# Antibody Fv swaps against a halobacterial AsnC family regulator

The target is an AsnC family transcriptional regulator from Halobacteria, or possibly one domain of it.

Target sequence: MVEAYVMITAAAGTARTVAETISELDEVSRARIIAGEFDIIAEVEAASNQELLSVVTEDIQSIENVGHTRTCIVLE

Starting Fv, numbered sequentially along each chain: VH: QVQLVQSGAEVKKPGSSVKVSCKASGYFFYYSRTHWVRQAPGQGLEWIGYIYPIRGSTEYNQKFKDKATITADESTNTAYMELSSLRSEDTAVYYCARLKRNDAYWGQGTLVTVSS VL: DIQMTQSPSTLSASVGDRVTITCSASSSIDSVHWYQQKPGKAPKLLIYTTSNLQSGVPARFSGSGSGTEFTLTISSLQPDDFATYYCHQDHNGRWTFGQGTKVEVK

The two are predicted to dock like this:
Amino acid sequence: MVEAYVMITAAAGTARTVAETISELDEVSRARIIAGEFDIIAEVEAASNQELLSVVTEDIQSIENVGHTRTCIVLE
Amino acid sequence: QVQLVQSGAEVKKPGSSVKVSCKASGYFFYYSRTHWVRQAPGQGLEWIGYIYPIRGSTEYNQKFKDKATITADESTNTAYMELSSLRSEDTAVYYCARLKRNDAYWGQGTLVTVSS
Amino acid sequence: DIQMTQSPSTLSASVGDRVTITCSASSSIDSVHWYQQKPGKAPKLLIYTTSNLQSGVPARFSGSGSGTEFTLTISSLQPDDFATYYCHQDHNGRWTFGQGTKVEVK
């Protein structure tokens, strides 16, 4: 089990819709709107580092209006 | 509200095929795995496989890889499972299901009866 | 694939009894989910990720375990609890169920 926080930018005015869509992904337990450089923080649980990469690159980044992502893997 | 609604019961002869549908509503079907599970009379639950539309992928239990074909129609939010070359031991209730970390949703089940 | 073995297969109990059902995995896993199923009905999720109670599930249900051994406990059996229980694990989207435990009236 790998846990990560994925920070996500969204196109202007779309953060709520993007967060709702991200929260529907099976590996995403919660997605919250935040203020700062990023617009959304998602809590992701994946079976492996390879699956975590797939969630970010194939699932999250394929969602309309998603910009950049930054992944922080939980160590403890 | 989240719902998975399945097609009605089927009675089939050995050697034929059947296609069971599972229409999803109340959530984003494209972003979720839809699983299929069978339960033979008086028996436990057996996982058949899933379809995951966002990745365009399917996975199967090895036991069912030559028996079941899982597809989806994203325009209607419907998953399908086709069972081929039916035999009497394929008689079972077939469920579609979605499991997200803290939510589980099951269709009502579709009884498929295979008899001469 | 990971195999899940439940014990006991059948359990006779009375209202008020403490019921414990175990599930053993063929290799170490992160967590299990527990379902209740009544005749003619789809399974209902009780416990997710080993120990978390699903919304609307009575507090008399609890789950615990780690590694290869997991338990579902009903602290004081109620009439509504006579049913079949399944453990379930999810590994990269691949599912495995225990064979089930039928809890029936003594």

All structures and outcomes here are computed predictions, and none is an experimental measurement.

## 1. VL S31Y

VL S31, in CDR-L1, makes no lasting contact with the target. With tyrosine in its place, the candidate comes out ahead in the prediction and becomes the baseline. The new ring packs against target M1, probably reaching a surface that serine is too short to cover.

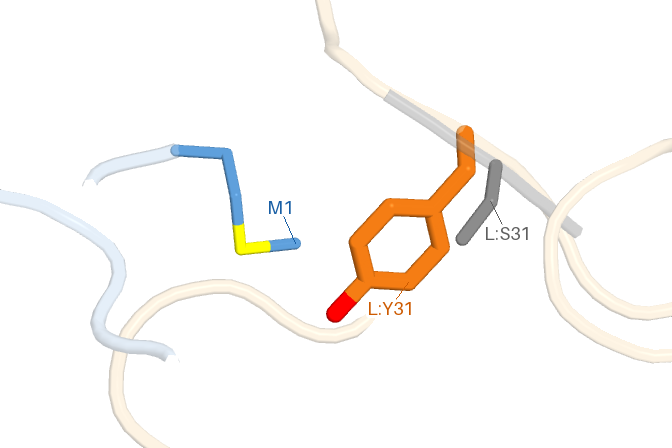
VL S31Y beside target M1, with the old side chain gray, the new one orange and the target blue. These views use one predicted model apiece and draw its polar contacts as dashes; the text goes by what most predictions agree on, which may be fewer bonds.

## 2. VH R33K

VH R33, in CDR-H1, forms salt bridges with target D26, E27 and E51, plus a backbone hydrogen bond to D26. The lysine candidate is far less likely to bind, by the model, and is dropped. No reliable binding arrangement emerges. Charge alone seems insufficient, perhaps because arginine's longer, broader end can engage several carboxylates at once.

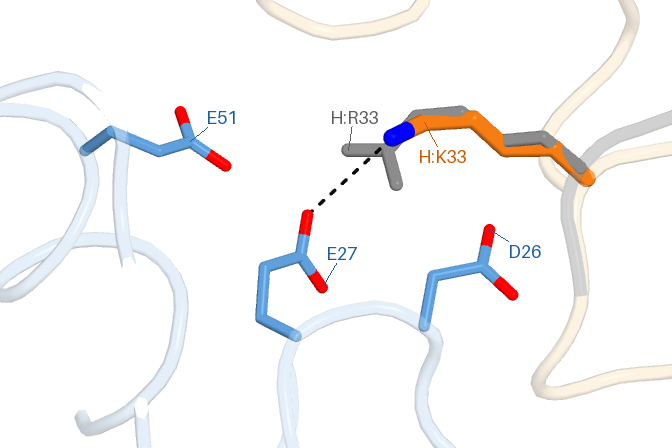
VH R33K with target D26, E27 and E51.

## 3. VH R33K and VL D30V

The swap of VH R33, the partner of that acidic cluster, now accompanies one at VL D30, which hydrogen-bonds to the backbone of target M1. The pair falls far behind in the prediction and is discarded. The model cannot place the Fv with certainty. Since R33K does this alone, the valine's effect is unknown.

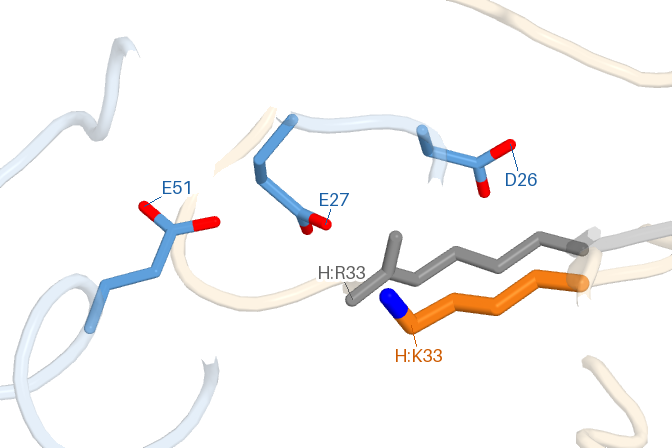
VH R33K, one of the two swaps, with target D26, E27 and E51.

## 4. VH Y52N

VH Y52, in CDR-H2, hydrogen-bonds to and lies against D59 on a target helix. Asparagine is predicted to destabilize the complex severely, so the baseline stands. The candidate has no well-defined docking position. Asparagine can donate hydrogen bonds, but it probably lacks the reach and packing surface needed here.

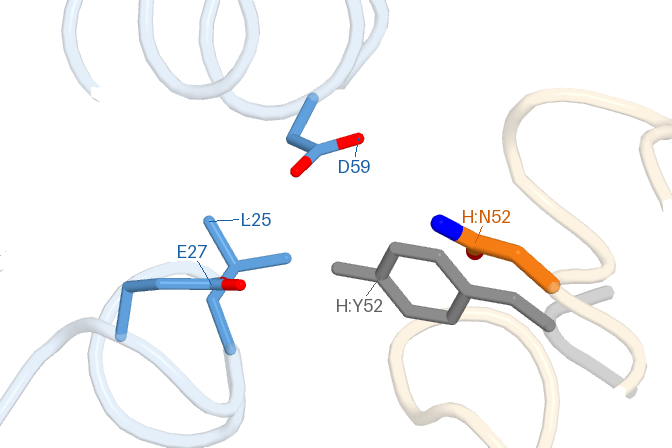
VH Y52N near target L25, E27 and D59.

## 5. VH S32L

VH S32, in CDR-H1, only grazes target E24 and D26. Leucine puts the candidate far behind in the prediction and is not kept. No dependable complex is modelled. A bulky, nonpolar group may crowd this acidic stretch or disturb the loop that presents VH R33.

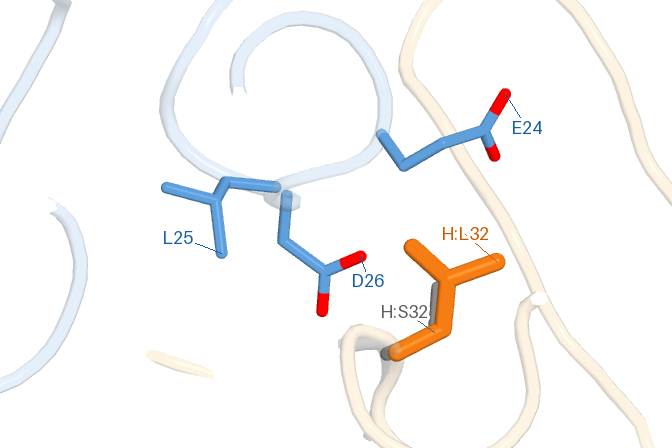
VH S32L beside target E24, L25 and D26.

## 6. VH R98Y

VH R98, at the base of CDR-H3, forms a salt bridge with target E24. By the model, the tyrosine candidate is much less likely to bind, and arginine stays. The placement of the Fv becomes uncertain, plausibly because a neutral ring cannot offset the nearby negative charge.

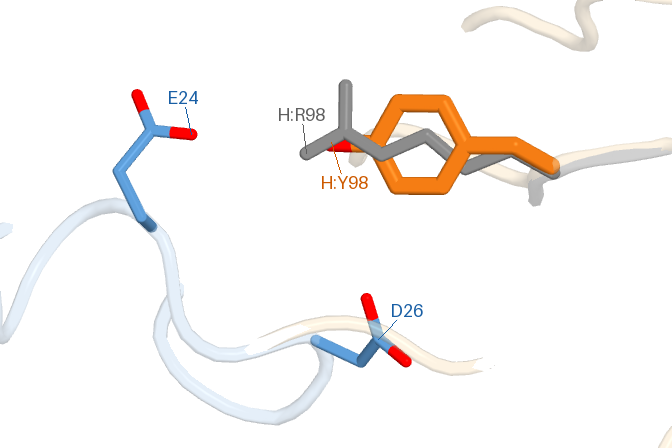
VH R98Y laid onto the baseline's pose, with target E24 and D26.

## 7. VH F28H and VL H91Y

VH F28, in CDR-H1, packs against target E20, T21 and E24 and makes a backbone hydrogen bond to E24. VL H91, in CDR-L3, just brushes target A47. Together the swaps are predicted to stabilize the complex, and both enter the baseline.

VH H28 packs only on target E24, VL Y91 rests against A47, and VH R55 gains contact with S54. Histidine may suit the acidic helix, and tyrosine may cover the alanine better, but neither swap can be credited alone.

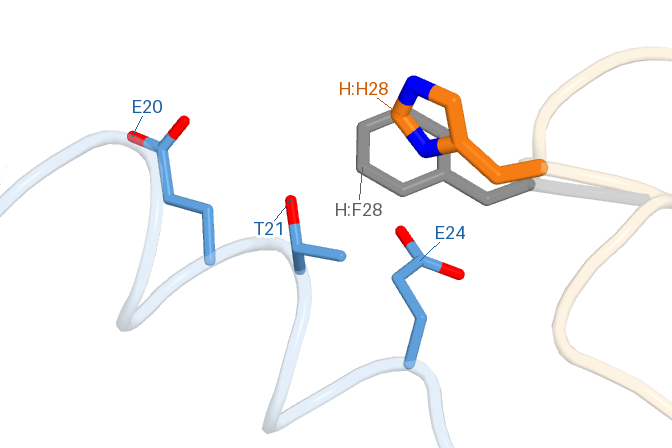
VH F28H, one of the two swaps, with target E20, T21 and E24.

## 8. VH R33Y

Tyrosine replaces VH R33, which pairs with target D26, E27 and E51. The candidate trails far behind in the prediction and is set aside. As with lysine, no trustworthy arrangement results, suggesting that the cluster needs both the charge and the shape of arginine.

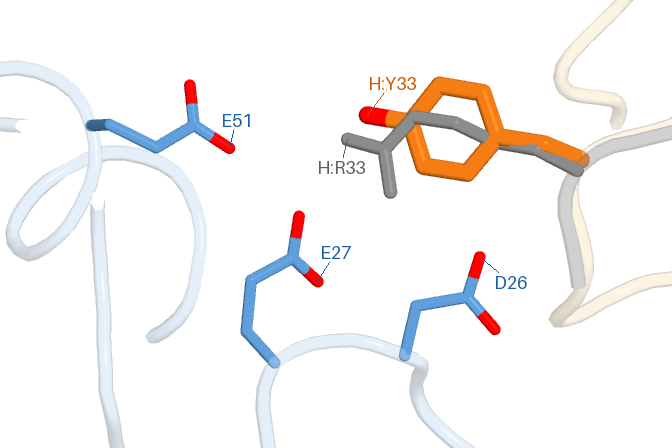
VH R33Y facing target D26, E27 and E51.

## 9. VH Y52F and VH K100E

VH Y52 hydrogen-bonds to target D59. VH K100, in CDR-H3, hydrogen-bonds to the backbone of target S23, L25 and V28 and packs against E24. This combination is predicted to destabilize the complex greatly, and neither swap is retained.

The Fv finds no convincing position. Phenylalanine lacks the hydroxyl, while glutamate brings negative charge to backbone carbonyls that favor a donor. Either could account for the result.

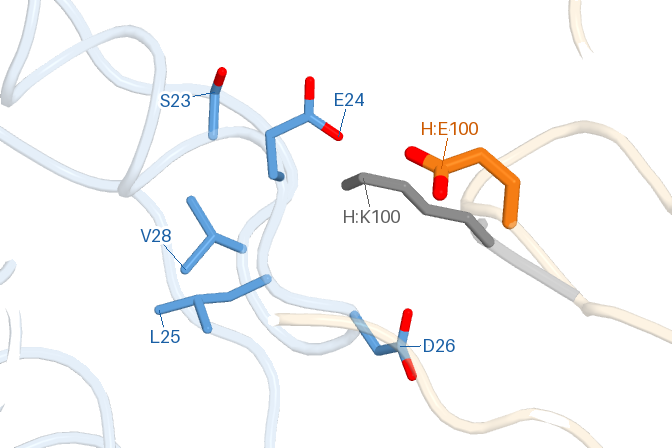
VH K100E laid onto the baseline's pose, with target S23, E24, L25, D26 and V28.

## 10. VH Y52W and VL D30V

These swaps replace VH Y52, hydrogen-bonded to target D59, and VL D30, hydrogen-bonded to the backbone of target M1. The model makes binding far less likely, leaving the baseline unchanged. It offers no reliable structure for the complex. Two polar contacts are at stake, and this candidate cannot separate their roles.

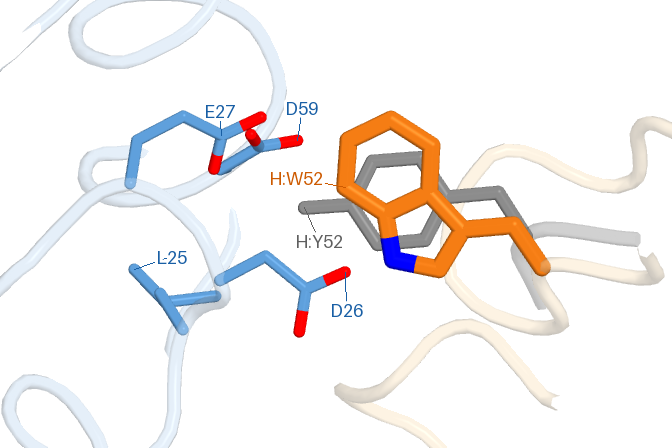
VH Y52W, one of the two swaps, near target L25, D26, E27 and D59.

## 11. VL W95T

VL W95, in CDR-L3, has no persistent target contact. Threonine comes out ahead in the prediction and joins the baseline.

It makes no steady contact either, but others shift. VH K100 now packs on target D26, and VH R101 gains hydrogen bonds to the backbone of D26 and E45. Packing is lost between VH Y31 and target L25, VH R55 and target D59, and VL N92 and target E51. The benefit appears indirect, possibly because a smaller side chain lets CDR-H3 settle differently.

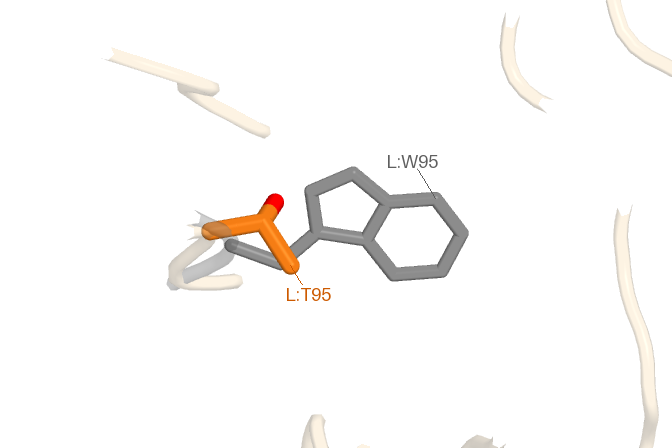
VL W95T, with no target residue close enough to be drawn.

## 12. VH N102D

VH N102, in CDR-H3, packs against S29 on a target strand. Aspartate leaves the candidate behind in the prediction, so asparagine remains.

The new residue hardly reaches target S29, and VH K100 loses its bond to the L25 backbone. VH R101 loses its salt bridge to target E51, while VH R33 and R55 each gain one. Added negative charge near an acidic surface may unsettle the loop.

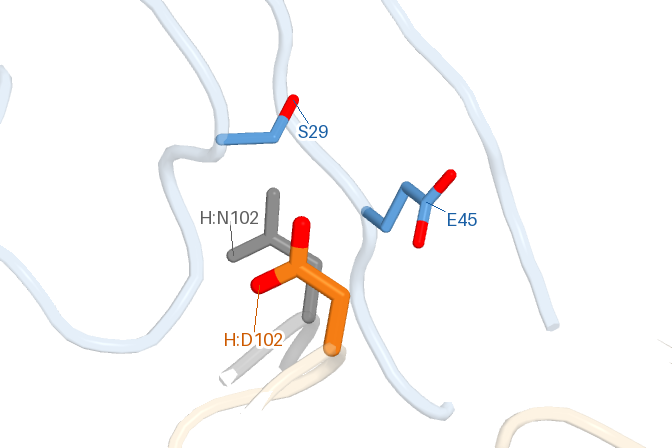
VH N102D with target S29 and E45.

## 13. VH Y31T

VH Y31, in CDR-H1, lies against target T21 and E24. The threonine swap is predicted to destabilize the complex substantially and is rejected.

Threonine packs on target L25 instead. VH R98 gains a salt bridge to target E24, but VH H28, S32 and K100 lose hydrogen bonds to E24, D26 and L25, respectively. The ring probably helps seat these loops against the end of the helix.

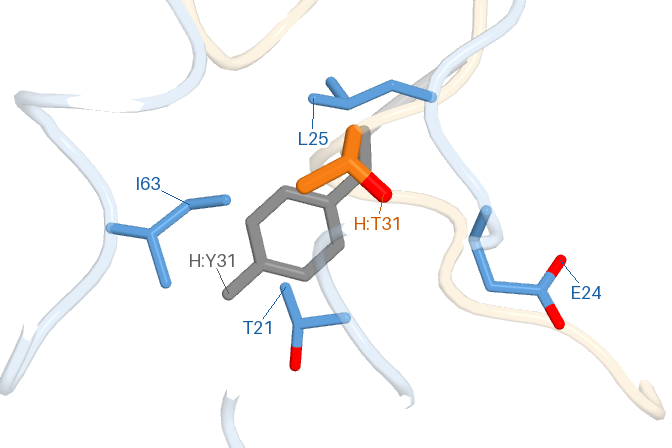
VH Y31T among target T21, E24, L25 and I63.

## 14. VH Y52W

Here tryptophan replaces VH Y52, the partner of target D59, with no accompanying swap. The candidate is much less likely to bind, by the model, and is not adopted.

Tryptophan only skims target E27, E51 and D59, and the hydrogen bond disappears. VL Y31 also loses contact with target A47. With both a smaller and a larger residue faring poorly, the site seems to need tyrosine's particular reach and hydroxyl position.

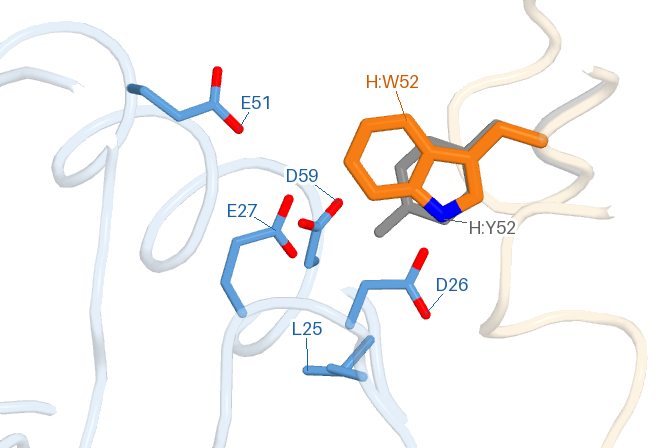
VH Y52W near target L25, D26, E27, E51 and D59.

## 15. VL Y31R and VL Y91A

VL Y31 packs against target M1 and A47, and VL Y91 also covers A47. The double swap ends up far behind in the prediction, so both tyrosines stay.

VL R31 still packs on target M1 and adds a salt bridge to E45, while VL A91 makes no stable contact. Neither packs on target A47. The new charge pair apparently cannot repay the lost packing, although the individual effects are unresolved.

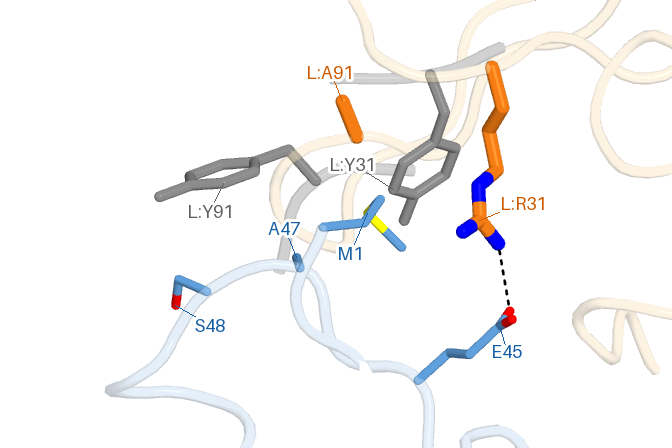
VL Y31R and VL Y91A with target M1, E45, A47 and S48.

## 16. VH I54V and VH R55Y

In CDR-H2, VH I54 packs against target D59 and VH R55 forms a salt bridge with it. A large destabilization is predicted for the pair, and the baseline holds.

Valine merely grazes target S62. Tyrosine packs on and hydrogen-bonds to target E58 and D59, but VH R33 and S32 lose hydrogen bonds to D26. The neutral contacts may be a poor trade for the salt bridge, though the shorter valine could also be responsible.

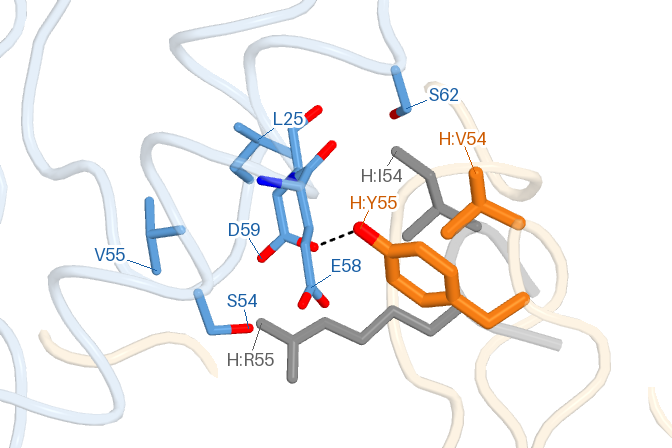
VH I54V and VH R55Y with target L25, S54, V55, E58, D59 and S62.

## Best design and what the predictions favor

The best design is candidate 11, carrying VH F28H and VL S31Y, H91Y and W95T. It comes out far ahead of the starting Fv in the prediction, with a well-defined modelled interface.

Final sequences: VH: QVQLVQSGAEVKKPGSSVKVSCKASGYHFYYSRTHWVRQAPGQGLEWIGYIYPIRGSTEYNQKFKDKATITADESTNTAYMELSSLRSEDTAVYYCARLKRNDAYWGQGTLVTVSS VL: DIQMTQSPSTLSASVGDRVTITCSASSSIDYVHWYQQKPGKAPKLLIYTTSNLQSGVPARFSGSGSGTEFTLTISSLQPDDFATYYCHQDYNGRTTFGQGTKVEVK

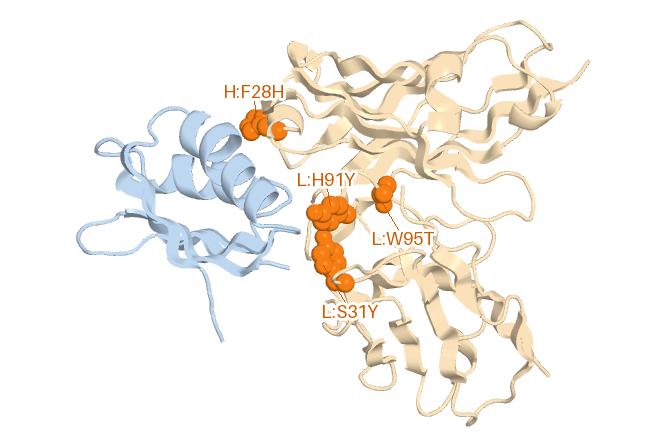
The final complex, with the target pale blue, the binder pale orange and the side chains that differ from the start as orange spheres.

The predictions favor positive, hydrogen-bonding side chains against this acidic target. VH R33 pairs with target D26 and E27, while VH R98 and K100 engage the backbone between S23 and V28. VH R101 reaches target E45 and E51, though it is never varied. Target D59 is met by VH Y52, I54 and R55, with tyrosine preferred at position 52.

They also favor aromatic packing at the flanks, with VH Y31 on target T21 and E24, and VL Y31 and Y91 over target M1 and A47. Small polar residues suit VH 32 and VL 95, and neutral asparagine suits VH 102. The changes to avoid, by the model, are replacing VH R33 (even with lysine) or R98, adding negative charge to CDR-H3, putting bulk at VH 32, and trading away the interface tyrosines.